# Side-chain replacements in a minibinder against a PIN domain nuclease

The starting design was a 68-residue minibinder that laid two helices against its target, a PIN domain nuclease from Bacteroidota.

Target sequence: MKDKIFIDSNVLIYLASEQDLKKKSIVTGLMDKHFTKIVISTQVLGELFTVLKRKTNLSSEEISQITIKYSDEFFVENIERQNFIKAIDLHLKYQFSYYDSLIIASALIANCKELYSEDMSHNQLIDKKLTIINPFRN

Starting design: QNNEEKIALYKFMLRIVDPLRYILRRIYKAAERPDSPFVDPIERIVNPIMRLLTFLDEALLKEIEKLR

Predicted starting complex, target first:
């Protein structure tokens, strides 16, 4: 039985934008390996929407179609009060930013074993349950 | 010239397999439930297909790198 993985917006962007084919291939391969167990959150979708709007020439309609497509395709953790409370605990314990702590909290609540993110620590184990991985580092 | 045409073809081939990934994920997500008898059989069919798609992507990217 394959473990669930959580994909942060800064990794998912490489699947959506096609600006870096090497990184897109790495993310696609990761997602093929974990095909049935990919989790994102409503925060990830909102952050992806914002980054695509800022960094591409895509219209809001095109970006909406991309983000809605991913929300249909992947498992989506909704951000609820328990996610907020856990994020505060992680922020105080590990000193990640609040929004990074909310990503980590959502991955923990969804019972993911790995969180893939480009901008956080690499190979850090959180609460003995979740390993943060940069998929572009060794 | 010929290299540029080959690179464009390989990039096109990389893009046309994405609809299959989407459809397969949607089928799995729709079948996934507590106590579903279909999850394990679907994974047994889907996993070899996904490994093949990963292999094809890696092969196409290698060919693109050779032509640059």
């Amino acid at each position: 039985m394959k473990d669930k993985i959580f994909i942060d917006s800064n990794v998912l962007i490489y699947l959506a934008s096609e600006q870096d084919l090497k990184k897109k291939s790495i993310v696609t391969g990761l997602m093929d390996k974990h095909f049935t167990k990919i989790v994102i959150s409503t925060q990830v979708l909102g952050e992806l929407f914002t980054v695509l709007k800022r960094k591409t020439n895509l219209s809001s309609e095109e970006i909406s179609q991309i983000t809605i497509k991913y929300s249909d395709e992947f498992f989506v953790e909704n951000i609820e009060r328990q996610n907020f409370i856990k994020a505060i605990d992680l922020h105080l314990k590990y000193q990640f930013s609040y929004y990074d702590s909310l990503i980590i909290a959502s991955a923990l609540i969804a019972n993911c074993k790995e969180l893939y993110s480009e901008d956080m620590s690499h190979n850090q184990l959180i609460d003995k349950k979740l390993t943060i991985i940069n998929p572009f580092r060794n | 010239q010929n290299n540029e045409e080959k690179i464009a073809l390989y990039k096109f081939m990389l893009r046309i397999v994405d609809p299959l990934r989407y459809i397969l994920r949607r089928i799995y997500k729709a079948a996934e439930r507590p106590d579903s008898p279909f999850v394990d059989p679907i994974e047994r069919i889907v996993n070899p297909i996904m490994r093949l798609l990963t292999f094809l992507d890696e092969a196409l990217l290698k060919e693109i790198e050779k032509l640059r």

On binder helix 1, R21 and R25 formed salt bridges with target D32, and R25 also paired with target E73. Binder K29 hydrogen-bonded to the target backbone at S71, D72 and F74. Helix 2 covered target F35 with V46 and M50, then ran along a target helix, where binder L61 met L21 and S25.

All structures and binding effects described here were computed, so however plausible, they remain unmeasured predictions. Each design was built from and compared with the reference, meaning the best design up to that point.

## E58Q

Binder E58, on helix 2, had no stable contact with the target. Replacing it with glutamine left predicted affinity essentially unchanged, and the starting design remained the reference. Q58 only grazed target S25, suggesting that the charge here mattered little.

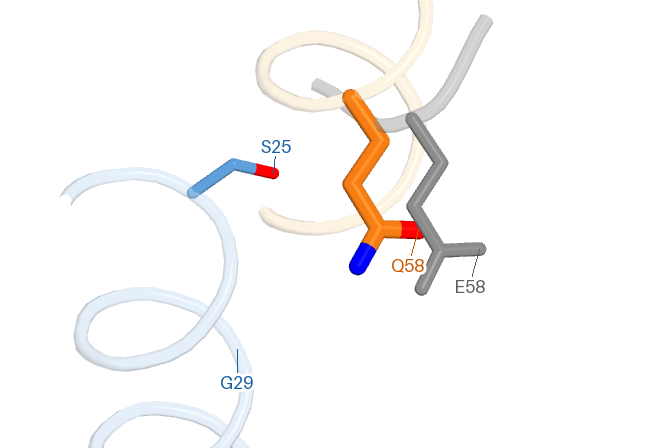
E58Q near target S25 and G29, with the old side chain in gray, the new one in orange and target residues in blue. Each close-up shows one of several predicted models, with close polar atoms joined by dashes; only those that persist from model to model count as bonds in the text.

## L24Q, K29I and N47D

On helix 1, L24 had rested on target F35, while K29 had bonded to the target backbone and lain against F74 and F75. N47, on helix 2, had no regular partner. The predicted effect of the three replacements was strongly negative, and they were discarded. No reliable bound arrangement emerged. Isoleucine cannot make lysine's side-chain hydrogen bonds, and glutamine is a more polar neighbor for an aromatic ring than leucine, but the damage could not be assigned to one change.

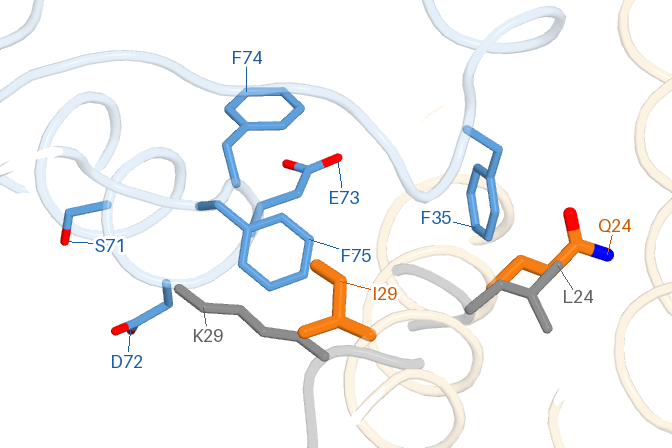
K29I and L24Q with target F35 and the stretch from S71 to F75.

## N47S, D57T and E58Q

These replacements all lay on helix 2, where D57 had sat near the like-charged target D32, and N47 and E58 had lacked lasting contacts. The modelled interface improved, and this design became the reference. T57 settled against target T28, Q58 hydrogen-bonded to the backbone of S25, and S47 brushed F35. Binder K11 gained a salt bridge with target E18, although some contacts, including that of binder L24 with F35, disappeared. Relief of charge repulsion was a plausible cause, but D57T was not tested alone.

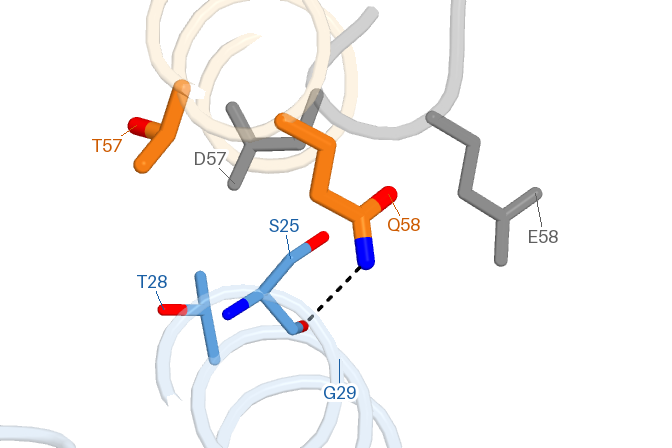
D57T and E58Q beside target S25, T28 and G29.

## V46L

V46, on helix 2, had leaned on target F35. With leucine in its place predicted affinity rose, and the replacement was carried forward. L46 met the same ring, while binder E43 regained a hydrogen bond to target T36. The longer nonpolar side chain may have fitted the phenylalanine more closely.

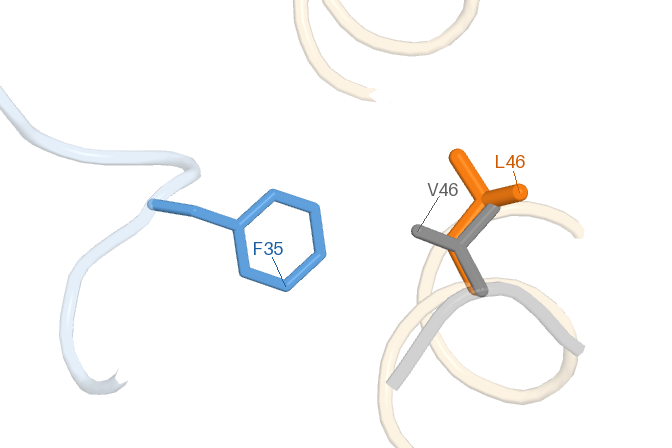
V46L next to target F35.

## L61N

Asparagine replaced L61, which had lain across target K24 and S25 from the far end of helix 2. The modelled interaction became much weaker, so leucine stayed. N61 scarcely reached S25, and the contacts of binder K11 with target E18 and binder T57 with target T28 were among those lost. A short polar side chain probably could not seat this end of the helix.

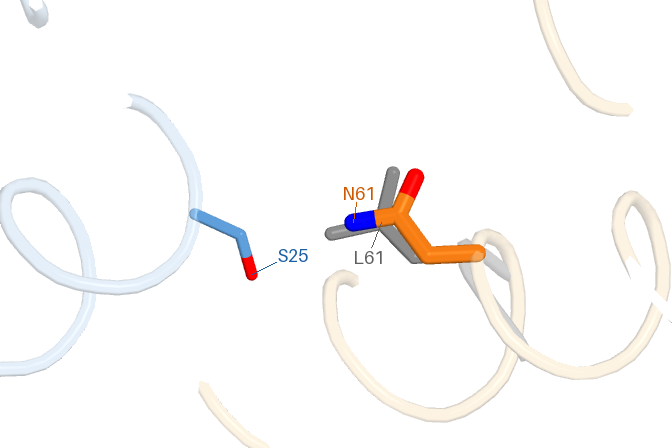
L61N near target S25, with the old binder superimposed on the new pose.

## R26L, T54V and I64F

R26, on helix 1, had hydrogen-bonded to the backbone of target D72. On helix 2, T54 had bonded to target D32, and I64 had touched target L21. The calculation strongly disfavored the combination, and the reference stood. L26 and V54 kept their neighbors but lost the hydrogen bonds, while F64 reached target K22 as well as L21. Binder E43 and L46 parted from target T36 and F35. Either nonpolar groups beside aspartates or a shift forced by the larger ring could have contributed.

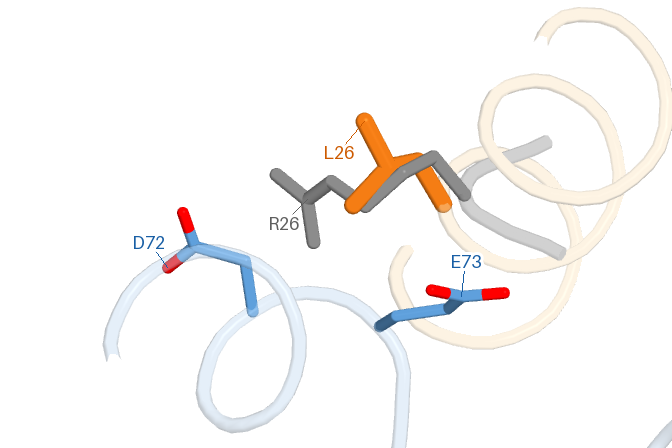
R26L beside target D72 and E73.

## E32A

Binder E32, on helix 1, had lain against target F75. Trimming it to alanine had a positive predicted effect and gave the next reference. A32 made only marginal contact with F75, and binder R26 lost its hydrogen bond to target D72, so the contacts did not explain the gain. Removing a charge beside an aromatic ring may have helped, as may alanine's preference for helices.

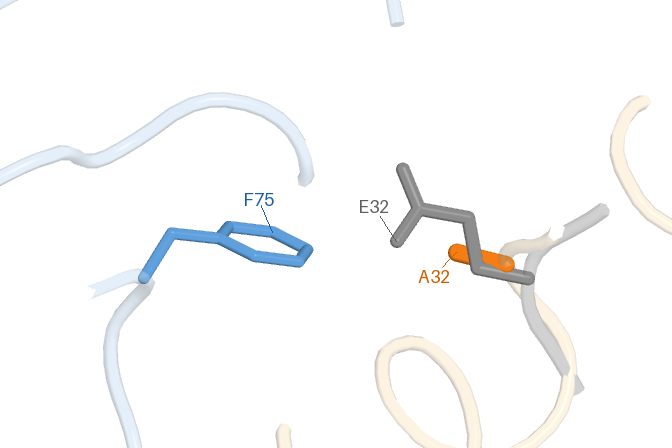
E32A next to target F75.

## L61Q

L61, the helix 2 partner of target K24 and S25, was changed to glutamine. Predicted affinity fell sharply, and the change was dropped. Q61 touched and hydrogen-bonded to S25, but binder K11 lost target E18, and binder I64 lost target L21. As with asparagine, an amide seemed a poor substitute for leucine's nonpolar surface, even with an added hydrogen bond.

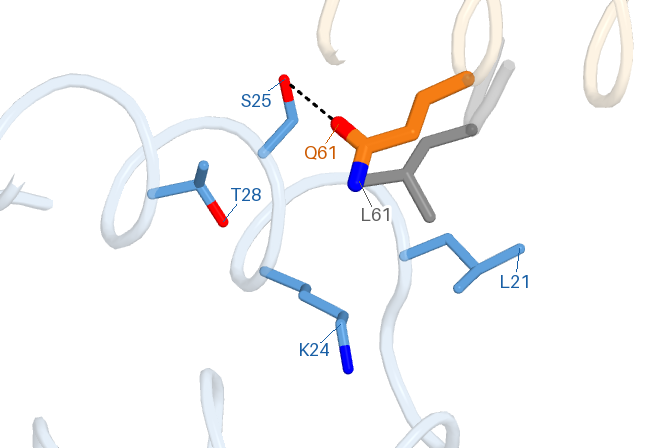
L61Q among target L21, K24, S25 and T28.

## A32K, S47A and M50F

Binder A32 and S47 had lightly touched target F75 and F35, respectively, and M50 had spanned target D32 and F35 from helix 2. The modelled interface deteriorated, and none of the three replacements was kept. K32 skimmed target T36 and F75, A47 sat against F35, and F50 retained both of methionine's partners. These contacts offered no clear cause, though a charge near F75 or a rigid ring in place of flexible methionine might have been unfavorable.

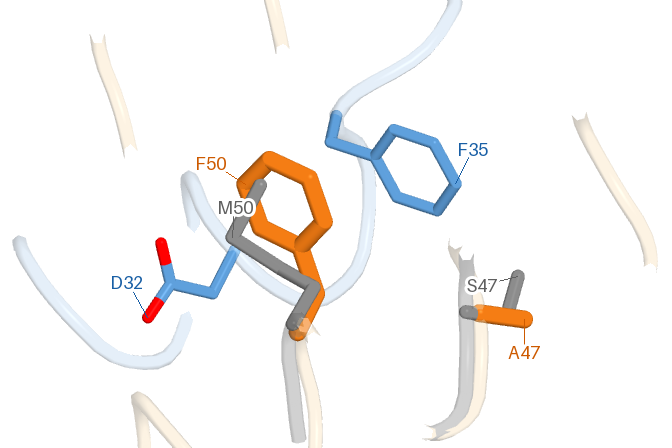
M50F and S47A with target D32 and F35.

## K11R

K11, on helix 1, had formed a salt bridge with target E18. The predicted effect of arginine was neutral, and lysine was retained. R11 made the same bridge, suggesting that either positive side chain could serve.

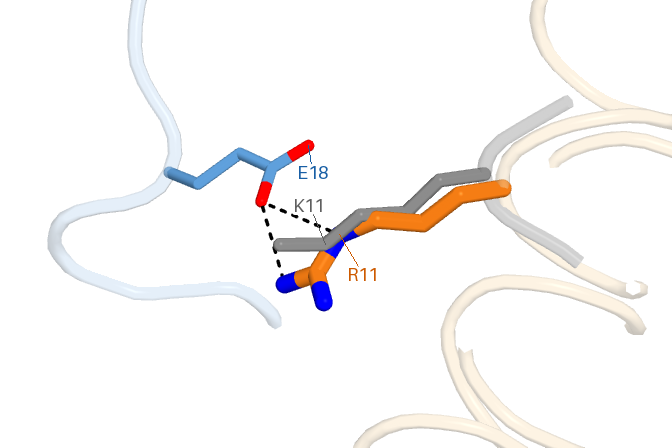
K11R opposite target E18.

## A32S

Serine replaced binder A32, which had sat at the fringe of target F75. The modelled interaction got weaker, and alanine remained. S32 touched the ring just as lightly, while binder R21 lost some contact with target D32. Serine is more polar and less helix-favoring than alanine, which may be why small size alone did not suffice.

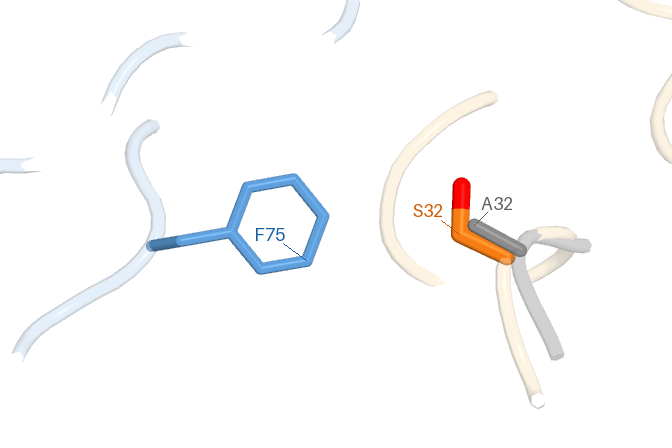
A32S beside target F75.

## T57S, L61Y and R68M

Binder T57 had contacted target T28, and L61 had covered K24 and S25. The binder's terminal R68 had bonded to the backbone of target E18 and rested on L21. Together the replacements caused a large fall in predicted affinity and were set aside. S57 and M68 kept only faint contact with T28 and L21, and Y61 lay against K24 but no longer S25. This end of the binder apparently fitted more loosely, although the individual contributions were not separable.

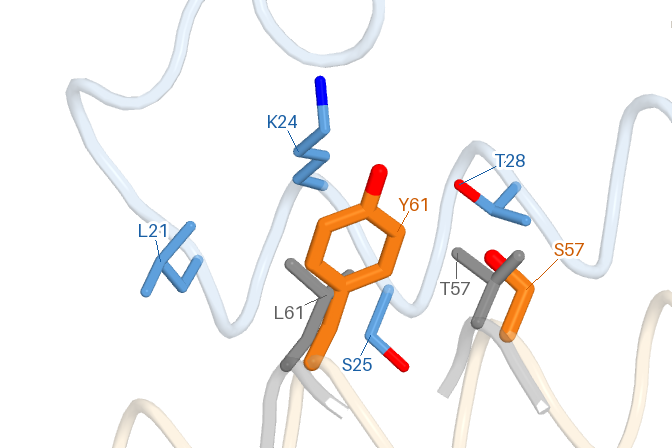
L61Y and T57S with target L21, K24, S25 and T28.

## L52V

L52, on helix 2, had no persistent target contact. With valine there the modelled interaction was about as strong as before, and the reference was kept. V52 likewise stayed out of the interface, which probably explained the indifference.

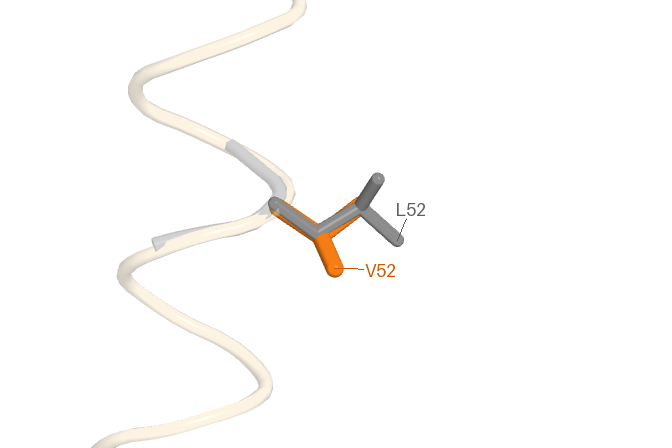
L52V, with no target residue close enough to be drawn.

## P19D

P19 lay within helix 1 and had no settled partner on the target. Aspartate was favored by the calculation and entered the reference. D19 came just within reach of target K69, without a salt bridge. Weak attraction to that lysine could have helped, as could restoring the backbone hydrogen bond that proline denies a helix.

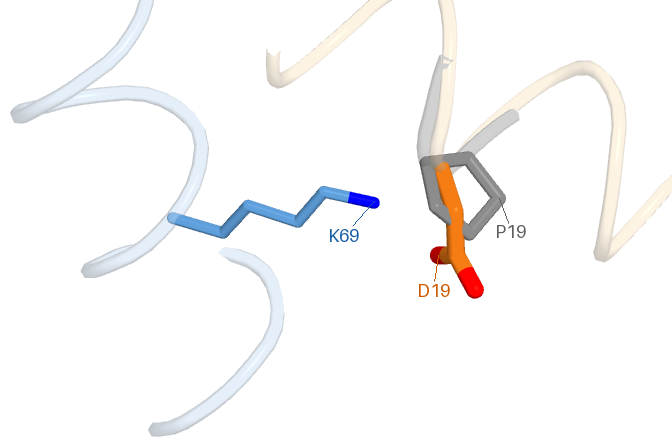
P19D near target K69.

## L52V in the D19 background

L52, still without a target partner, was again replaced with valine. The modelled interface neither improved nor deteriorated appreciably, so leucine stayed. V52 again made no lasting contact, consistent with a position of little importance to recognition.

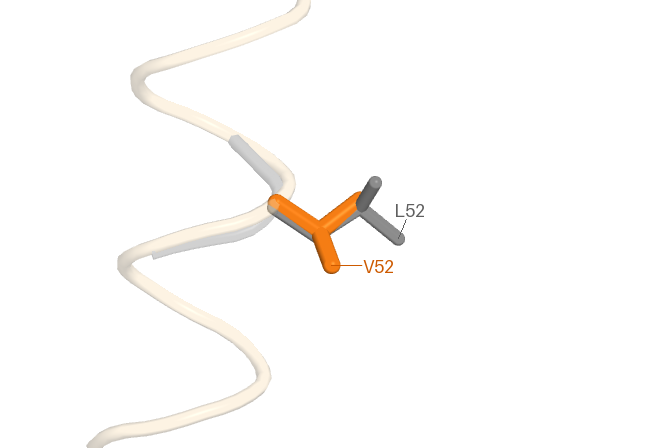
L52V on the binder, with no target residue near enough to show.

## T57L

T57, on helix 2, had rested against target T28. Leucine made the modelled interaction much weaker and was not adopted. L57 still met T28, but binder R21 and R25 both lost their salt bridges with target D32. A new bridge from binder D18 to target K69 evidently did not compensate. The bulkier side chain may have shifted the binder away from D32.

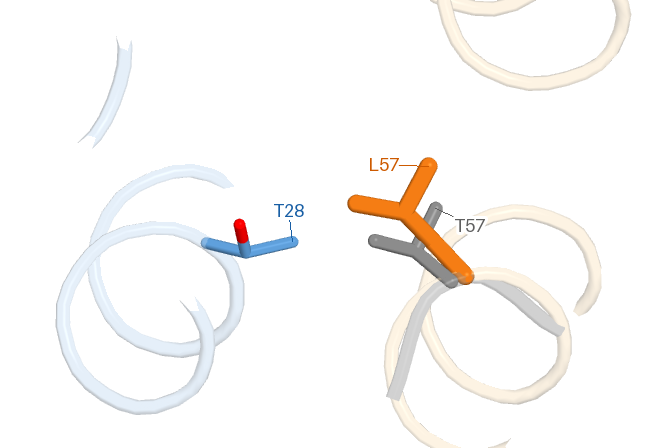
T57L beside target T28.

## The combination of P19D, E32A, V46L, N47S, D57T and E58Q

The best design overall carried these six replacements. Its predicted affinity was far above that of the starting design, and its interface was modelled with confidence.

Final design: QNNEEKIALYKFMLRIVDDLRYILRRIYKAAARPDSPFVDPIERILSPIMRLLTFLTQALLKEIEKLR

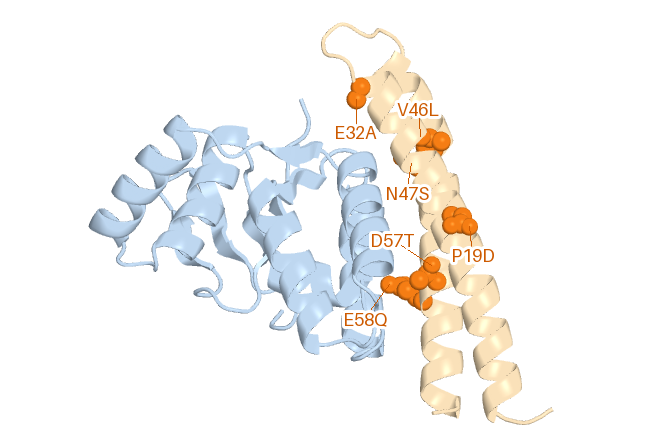
The whole final complex, with the target in pale blue, the binder in pale orange and side chains that differ from the start as orange spheres.

The predictions favored a binder that met the target's acidic residues with positive side chains: R21 and R25 at target D32, R25 at E73, and lysine or arginine at position 11 opposite E18. Binder K29 and T54 supplied hydrogen bonds, while Y22 and Y28 added aromatic contacts, although none of these four was tested alone. Around target F35, leucine was preferred to valine at binder position 46, alongside M50.

Along the target helix from L21 to T28, the calculation favored leucine at binder position 61, supported by I64 and R68, and a compact, uncharged threonine at 57. Toward the interface margins, it preferred alanine at binder position 32 and aspartate over proline at 19. The clearest things to avoid were amides at 61 and leucine's bulk at 57, followed by polar residues at 32. Less direct evidence, from combined replacements, argued against placing an acid near target D32 or exchanging hydrogen-bonding side chains for nonpolar ones.